# Mutating a nanobody against a nucleotidyltransferase domain-containing protein

The target is a nucleotidyltransferase domain-containing protein from a Rhodospirillaceae bacterium.

Target sequence: MADVATTSEAGWHLPPHLAVGLSPTRIWGVEEAYRTTRRVLAGQPVRVWLFGSYAQGTVSRHSDIDIAVEAIGPVDRARLSDLIEALEDSNIPYYVDVVEVPASDTDYRAELEKTGIPWPID

Starting nanobody, numbered sequentially along the chain: EVQLVESGGGLVQAGGSLRLSCAASGSIRRIIGMGWYRQAPGKQRVVVASIILPTLLTYSNSVKGRFTISRDNAKNTVYLQMNSLKPEDTAVYYCWLEDNNGEEYWGQGTQVTVSS

Folding the sequences together gives this model.
Amino acid sequence: MADVATTSEAGWHLPPHLAVGLSPTRIWGVEEAYRTTRRVLAGQPVRVWLFGSYAQGTVSRHSDIDIAVEAIGPVDRARLSDLIEALEDSNIPYYVDVVEVPASDTDYRAELEKTGIPWPID
Amino acid sequence: EVQLVESGGGLVQAGGSLRLSCAASGSIRRIIGMGWYRQAPGKQRVVVASIILPTLLTYSNSVKGRFTISRDNAKNTVYLQMNSLKPEDTAVYYCWLEDNNGEEYWGQGTQVTVSS
């Protein structure tokens, strides 16, 4: 029997404890950034995190939405450019910052694993 | 400097209707979000309905199908049409706006009381 439930379970939502005190616009914005990232990076060998103030619960009126992308295999570089362009063309009314995680920066990756929120891609 | 003034609250019997209005005035930057929150006694203020501009409407599950959020063409007035009211809708209702600089503005609140 086909497992149709996998398509109905594909969403990510900001954890409730991090959504406390955020406007509906900010909650929608970060979740739309997720949906855009999942759509554009589908099938790519990457790990992705939400990090910064949204992941730490310290969002202020100047906060960017911060996304980190780590290549864990060969990545089509056009997809990374497409992601930045898709986020800029979206209706998200906040700045979205996409940071590539350097393979040599193991301290940065370790910090993301501790403090970031992993985004399920695929 | 930015002021939000709610009106339309009051006492109504269960099953009845109310229409809330919120007028915004002052030096308002471009609006990116507007909506209504409510706070029942002893509870946290929660979102009821919102407009994420230009046209995305959101509703809490408890009010879907009963409440309708709208705005006028000038984009400085937001409304909440509340139908089929229930006692659990009793709360202070707050108008909310967010501008494109991330500033949020709140009204003073208007009491809605739904009697059984």

None of these nanobodies has been made or assayed, so every structure and binding effect is a prediction.

Round 1. G102D, in CDR3, brings a large predicted loss in binding. The nanobody's Gly102 only grazes the target's Arg26 and Arg61, and with aspartate there the complex cannot be modelled reliably. An acid might seem well suited to two nearby arginines, so these contacts do not explain the result. The starting nanobody remains the working design.

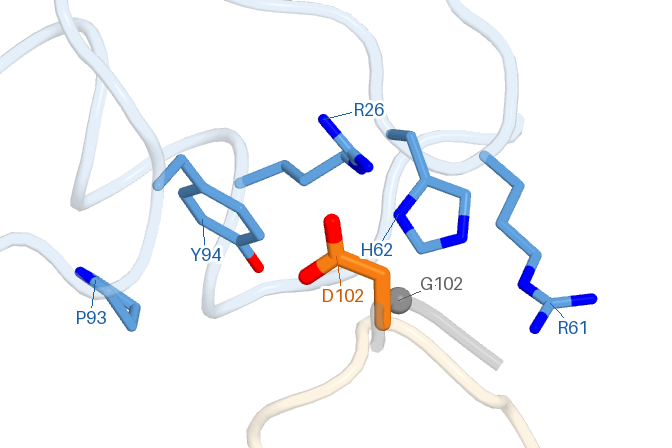
G102D, with the old residue in gray, the new side chain in orange, and the target's Arg26, Arg61, His62, Pro93 and Tyr94 in blue. In every panel, a dashed line is a polar contact in that particular model; the description keeps to bonds found in a majority of the models.

Round 2. I52S, in CDR2, also gives a large predicted loss. Ile52 rests against the target's Thr25 and Trp28, whereas the serine variant has no dependable placement. A small polar side chain probably cannot replace the hydrophobic surface that isoleucine offers the tryptophan ring.

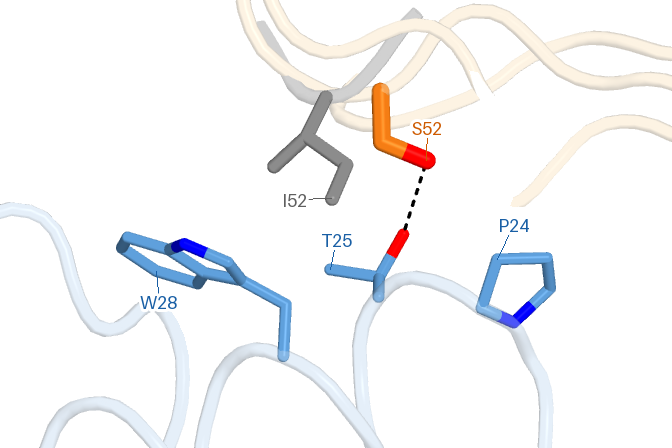
I52S beside the target's Pro24, Thr25 and Trp28.

Round 3. With S50K, in CDR2, the predicted loss is again large. Ser50 sits against the target's Pro24, and lysine leaves the binding geometry uncertain. The space beside the proline ring may be unsuited to a long, charged side chain.

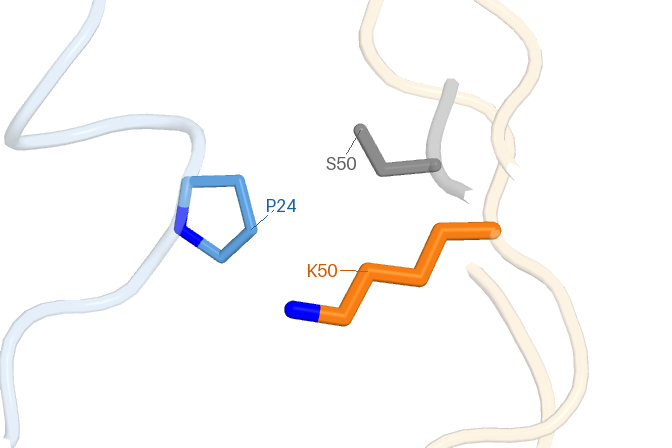
S50K beside the target's Pro24.

Round 4. I32V, in CDR1, leaves predicted binding about the same. Ile32 touches the target's Thr25, Pro93 and Tyr94, while valine, one carbon smaller, keeps only Pro93. The nanobody's Glu98 gains a hydrogen bond to Thr25, which may offset the lost packing. The working design keeps isoleucine.

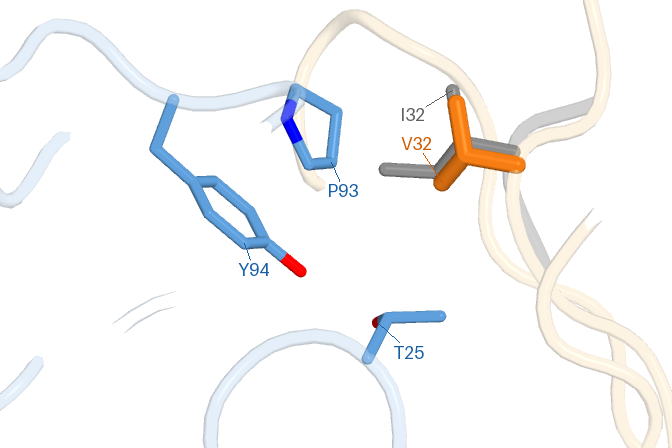
I32V with the target's Thr25, Pro93 and Tyr94.

Round 5. G33A, in CDR1, causes a large predicted loss. Gly33 lies just within reach of the target's Thr25, and the alanine variant yields no trustworthy complex. There may be no room for even a methyl group, or the backbone may need a conformation that favors glycine.

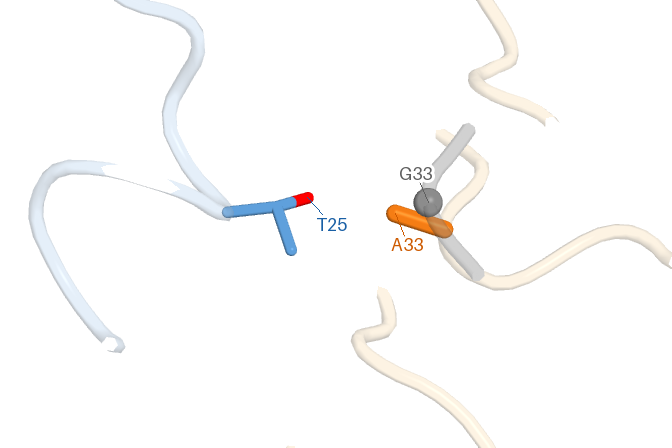
G33A near the target's Thr25.

Round 6. A large predicted loss follows S50D. Serine's fit against the target's Pro24 gives way to an unresolved binding mode. Since lysine fares similarly, the trouble is probably added bulk or a charge of either sign beside the nonpolar ring.

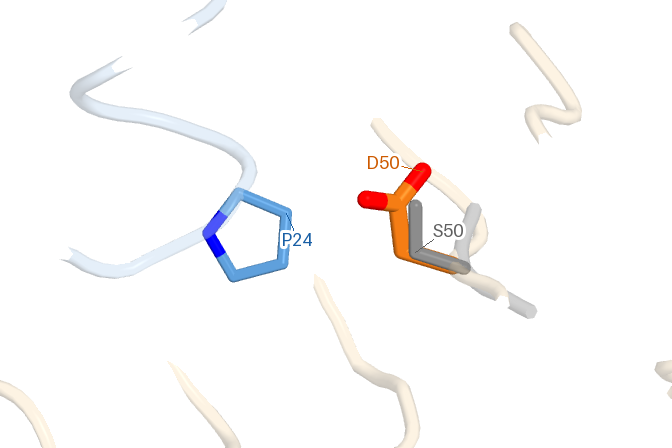
S50D next to the target's Pro24.

Round 7. E98H, in CDR3, produces a large predicted loss. Glu98 forms hydrogen bonds with the target's Ser23 and Tyr94, but the histidine variant cannot be positioned with confidence. A carboxylate can accept several hydrogen bonds at once, an arrangement that an imidazole ring is unlikely to reproduce.

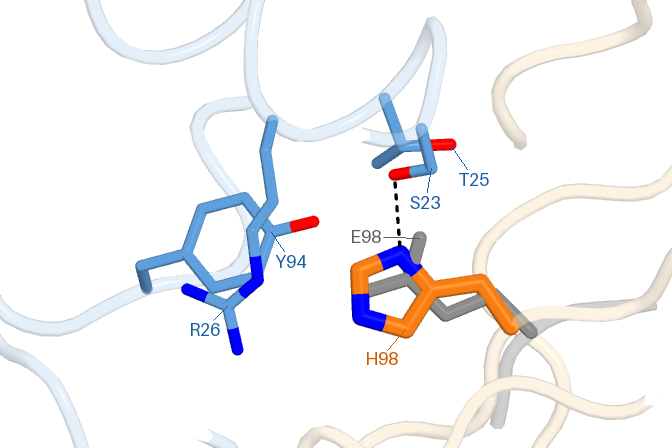
E98H among the target's Ser23, Thr25, Arg26 and Tyr94.

Round 8. E104Q, in CDR3, results in a predicted loss. Glu104 only brushes the target's Gly21 and Ser23, yet exchanging its acid for an amide leaves no well-defined complex. Such marginal contacts do not account for the effect.

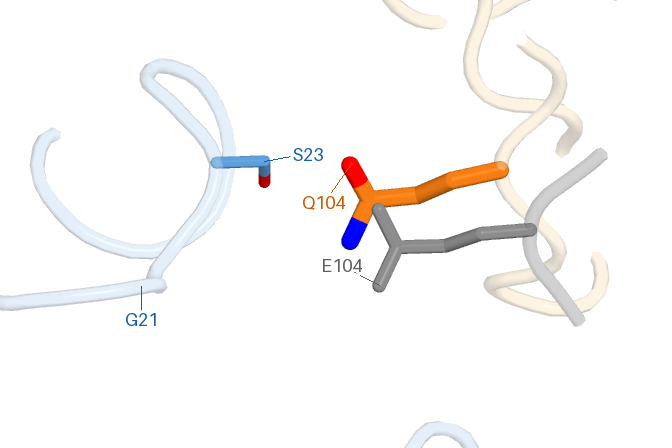
E104Q near the target's Gly21 and Ser23.

Round 9. E103L, in CDR3, makes essentially no predicted difference. Glu103 lies along the target's Arg61 and forms a salt bridge with it. Leucine keeps the packing without the charge pair, and the nanobody's Asn101 gains a backbone hydrogen bond to Arg61, perhaps in compensation. Glutamate stays in the working design.

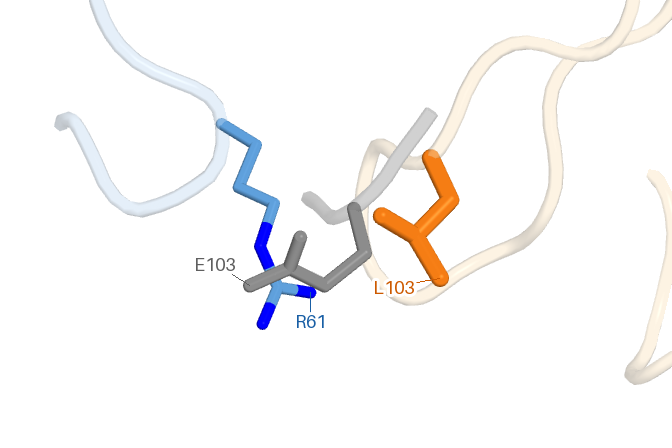
E103L beside the target's Arg61.

Round 10. For E103P, the predicted loss is large. In place of glutamate's packing and salt bridge with the target's Arg61, there is no reliable bound arrangement. Because leucine is tolerated, the likelier cause is proline's effect on the loop: it restricts the backbone and removes an amide hydrogen.

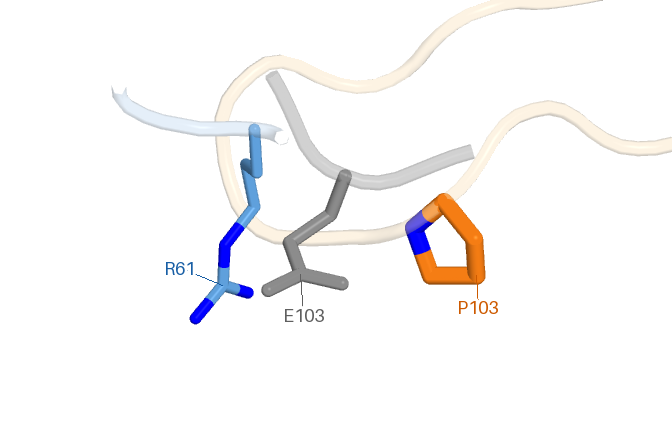
E103P with the target's Arg61.

Round 11. E103Q is predicted to be roughly neutral. Glutamine gives up the salt bridge and hardly reaches the target's Arg61, while the nanobody's Ile52 picks up contact with the target's Pro24. The charge pair again appears dispensable, but the mutation is not carried forward.

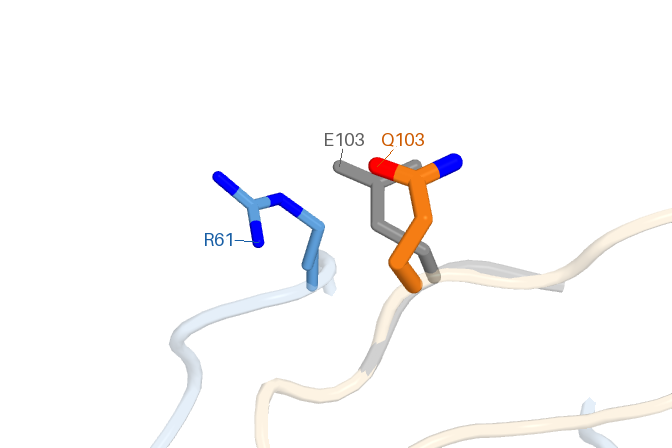
E103Q near the target's Arg61.

Round 12. G33S leads to a large predicted loss. Where glycine lightly touches the target's Thr25, serine leaves the nanobody's placement in doubt. Two small side chains, one polar and one nonpolar, now behave alike, suggesting a need for glycine's size or backbone freedom.

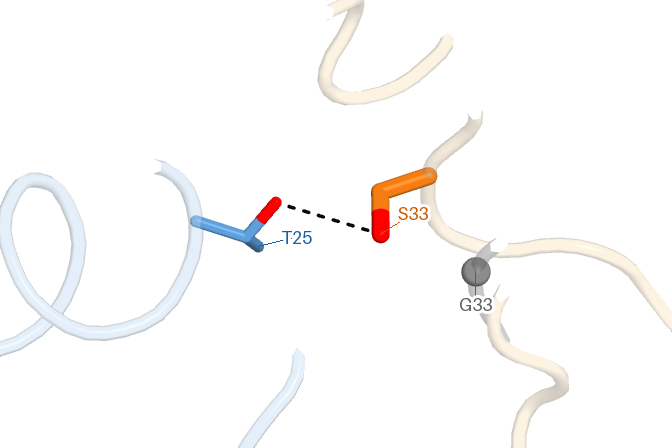
G33S beside the target's Thr25.

Round 13. S50R incurs a large predicted loss. Serine fits against the target's Pro24, but no convincing complex emerges with arginine. Lysine, aspartate and arginine are all both larger than serine and charged, so crowding cannot be separated from the cost of burying a charge.

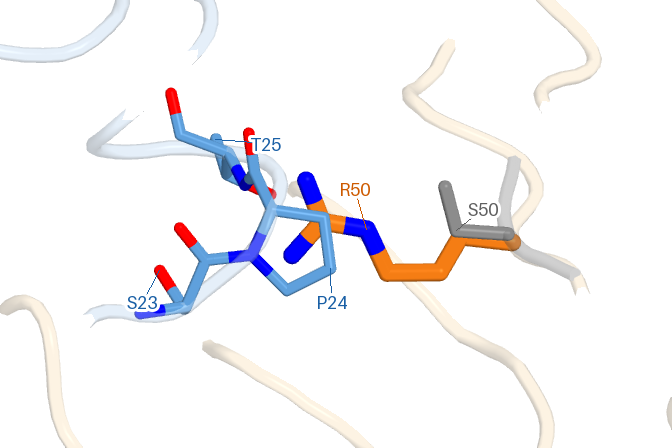
S50R laid onto the working design's pose, with the target's Ser23, Pro24 and Thr25.

Round 14. G102L gives a predicted loss. Glycine makes only faint contact with the target's Arg26 and Arg61, and the leucine variant has no clear binding mode. A purely hydrocarbon side chain may be a poor match for these polar surroundings.

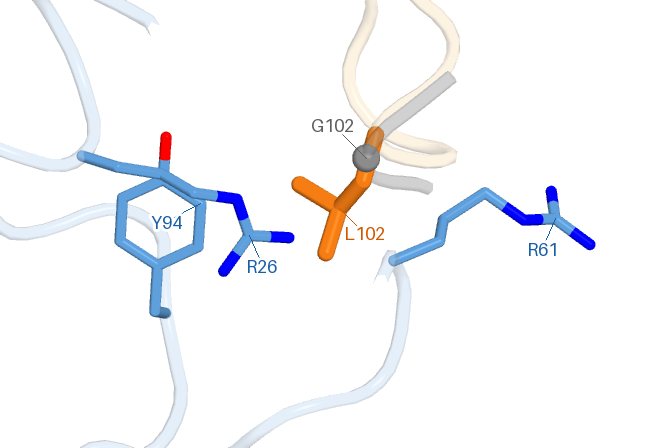
G102L among the target's Arg26, Arg61 and Tyr94.

Round 15. L56I, in CDR2, gives a predicted gain. Both side chains lie against the target's Trp28, but the nanobody's Ile52 now also reaches the target's Pro24. Moving the branch point nearer the backbone may settle this hydrophobic cluster. The Pro24 contact alone is an incomplete explanation, since it also appears with the neutral E103Q. The L56I variant becomes the working design.

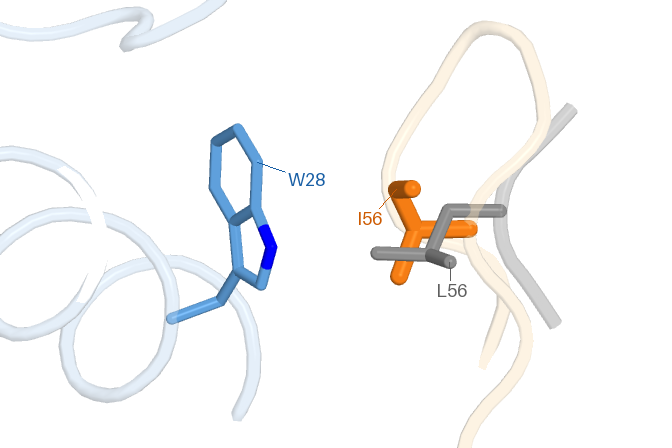
L56I beside the target's Trp28.

Round 16. P54G, in CDR2, adds a predicted gain. Pro54 scarcely meets the target's Asn91, and glycine makes no consistent contact of its own. Its neighbor Leu53, however, now presses against the target's Trp28 and Asn91, possibly because the more flexible backbone lets it move into place. The working design is now L56I+P54G.

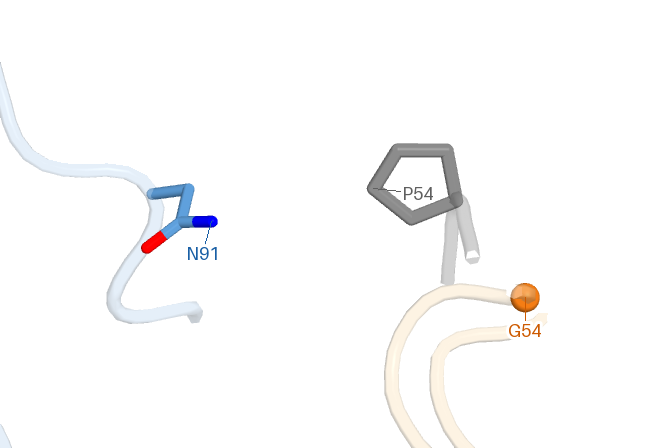
P54G near the target's Asn91.

Round 17. G102H yields a predicted gain. Glycine only skims the target's Arg61, whereas histidine nestles against Arg61 and Tyr94 and forms a hydrogen bond to the target's backbone at Pro93. The nanobody's Ile32 loses its contact with Tyr94. A flat ring that both packs and donates a hydrogen bond may supply what aspartate and leucine cannot, although those were tried before CDR2 changed. G102H joins the working design.

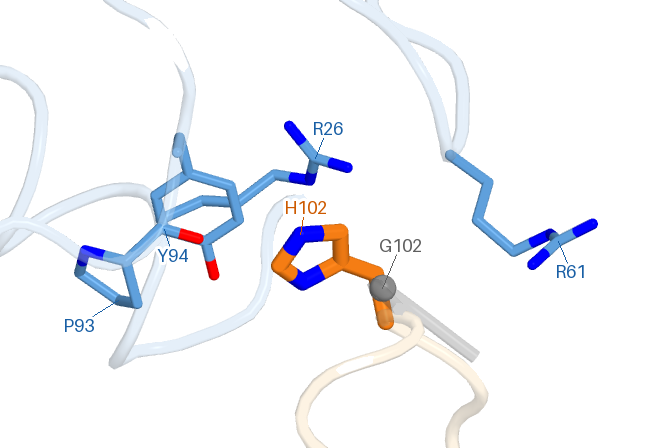
G102H among the target's Arg26, Arg61, Pro93 and Tyr94.

Round 18. With E103R, predicted binding is about unchanged. Arginine still lies against the target's Arg61, but the salt bridge is replaced by two positive charges close together. Tolerance of this reversal suggests that charge matters little here. The working design retains Glu103.

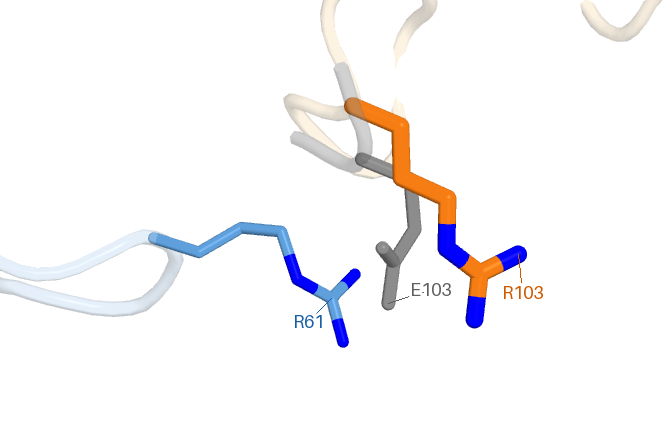
E103R beside the target's Arg61.

The best design overall is P54G+L56I+G102H. It shows a large predicted gain over the starting nanobody, and its interface is modelled with moderate confidence.

Final sequence: EVQLVESGGGLVQAGGSLRLSCAASGSIRRIIGMGWYRQAPGKQRVVVASIILGTILTYSNSVKGRFTISRDNAKNTVYLQMNSLKPEDTAVYYCWLEDNNHEEYWGQGTQVTVSS

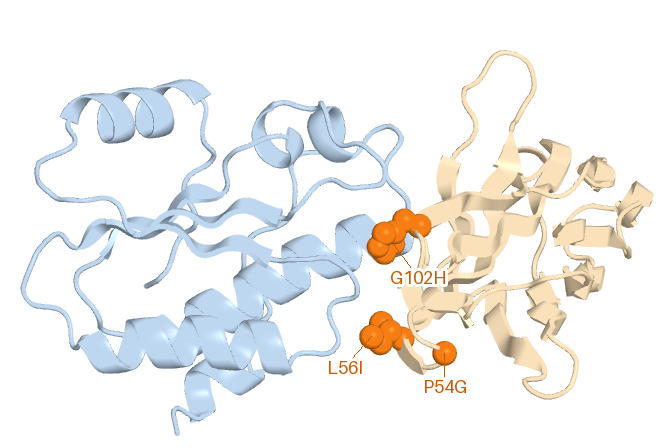
The whole final complex, with the target in pale blue, the nanobody in pale orange and the mutated positions as orange spheres.

The predictions favor a binder that covers the target's helical Pro24, Thr25 and Trp28 with closely fitted, mostly hydrophobic side chains. The nanobody's Tyr37, Val47, Ser50, Ile52 and Trp96 surround Pro24, while its Ile52, Leu53 and Ile56 meet Trp28. Of these, only positions 50, 52 and 56 were varied: they favor a small uncharged residue, a substantial hydrophobic one, and isoleucine over leucine, respectively. Glycine is preferred to proline at 54, apparently helping Leu53 reach the target, and either isoleucine or valine serves at 32.

In CDR3, the predictions favor well-placed hydrogen bonds. Glutamate at 98 engages the target's Ser23, Thr25 and Tyr94, and histidine at 102 combines ring packing with a bond to the target's Pro93 backbone. Position 103 accepts acidic, basic, polar or hydrophobic side chains, so its salt bridge appears optional. The changes predicted to be worth avoiding are even a small side chain at 33, a larger charged residue at 50, serine at 52, histidine at 98, aspartate or leucine at 102, proline at 103 and glutamine at 104.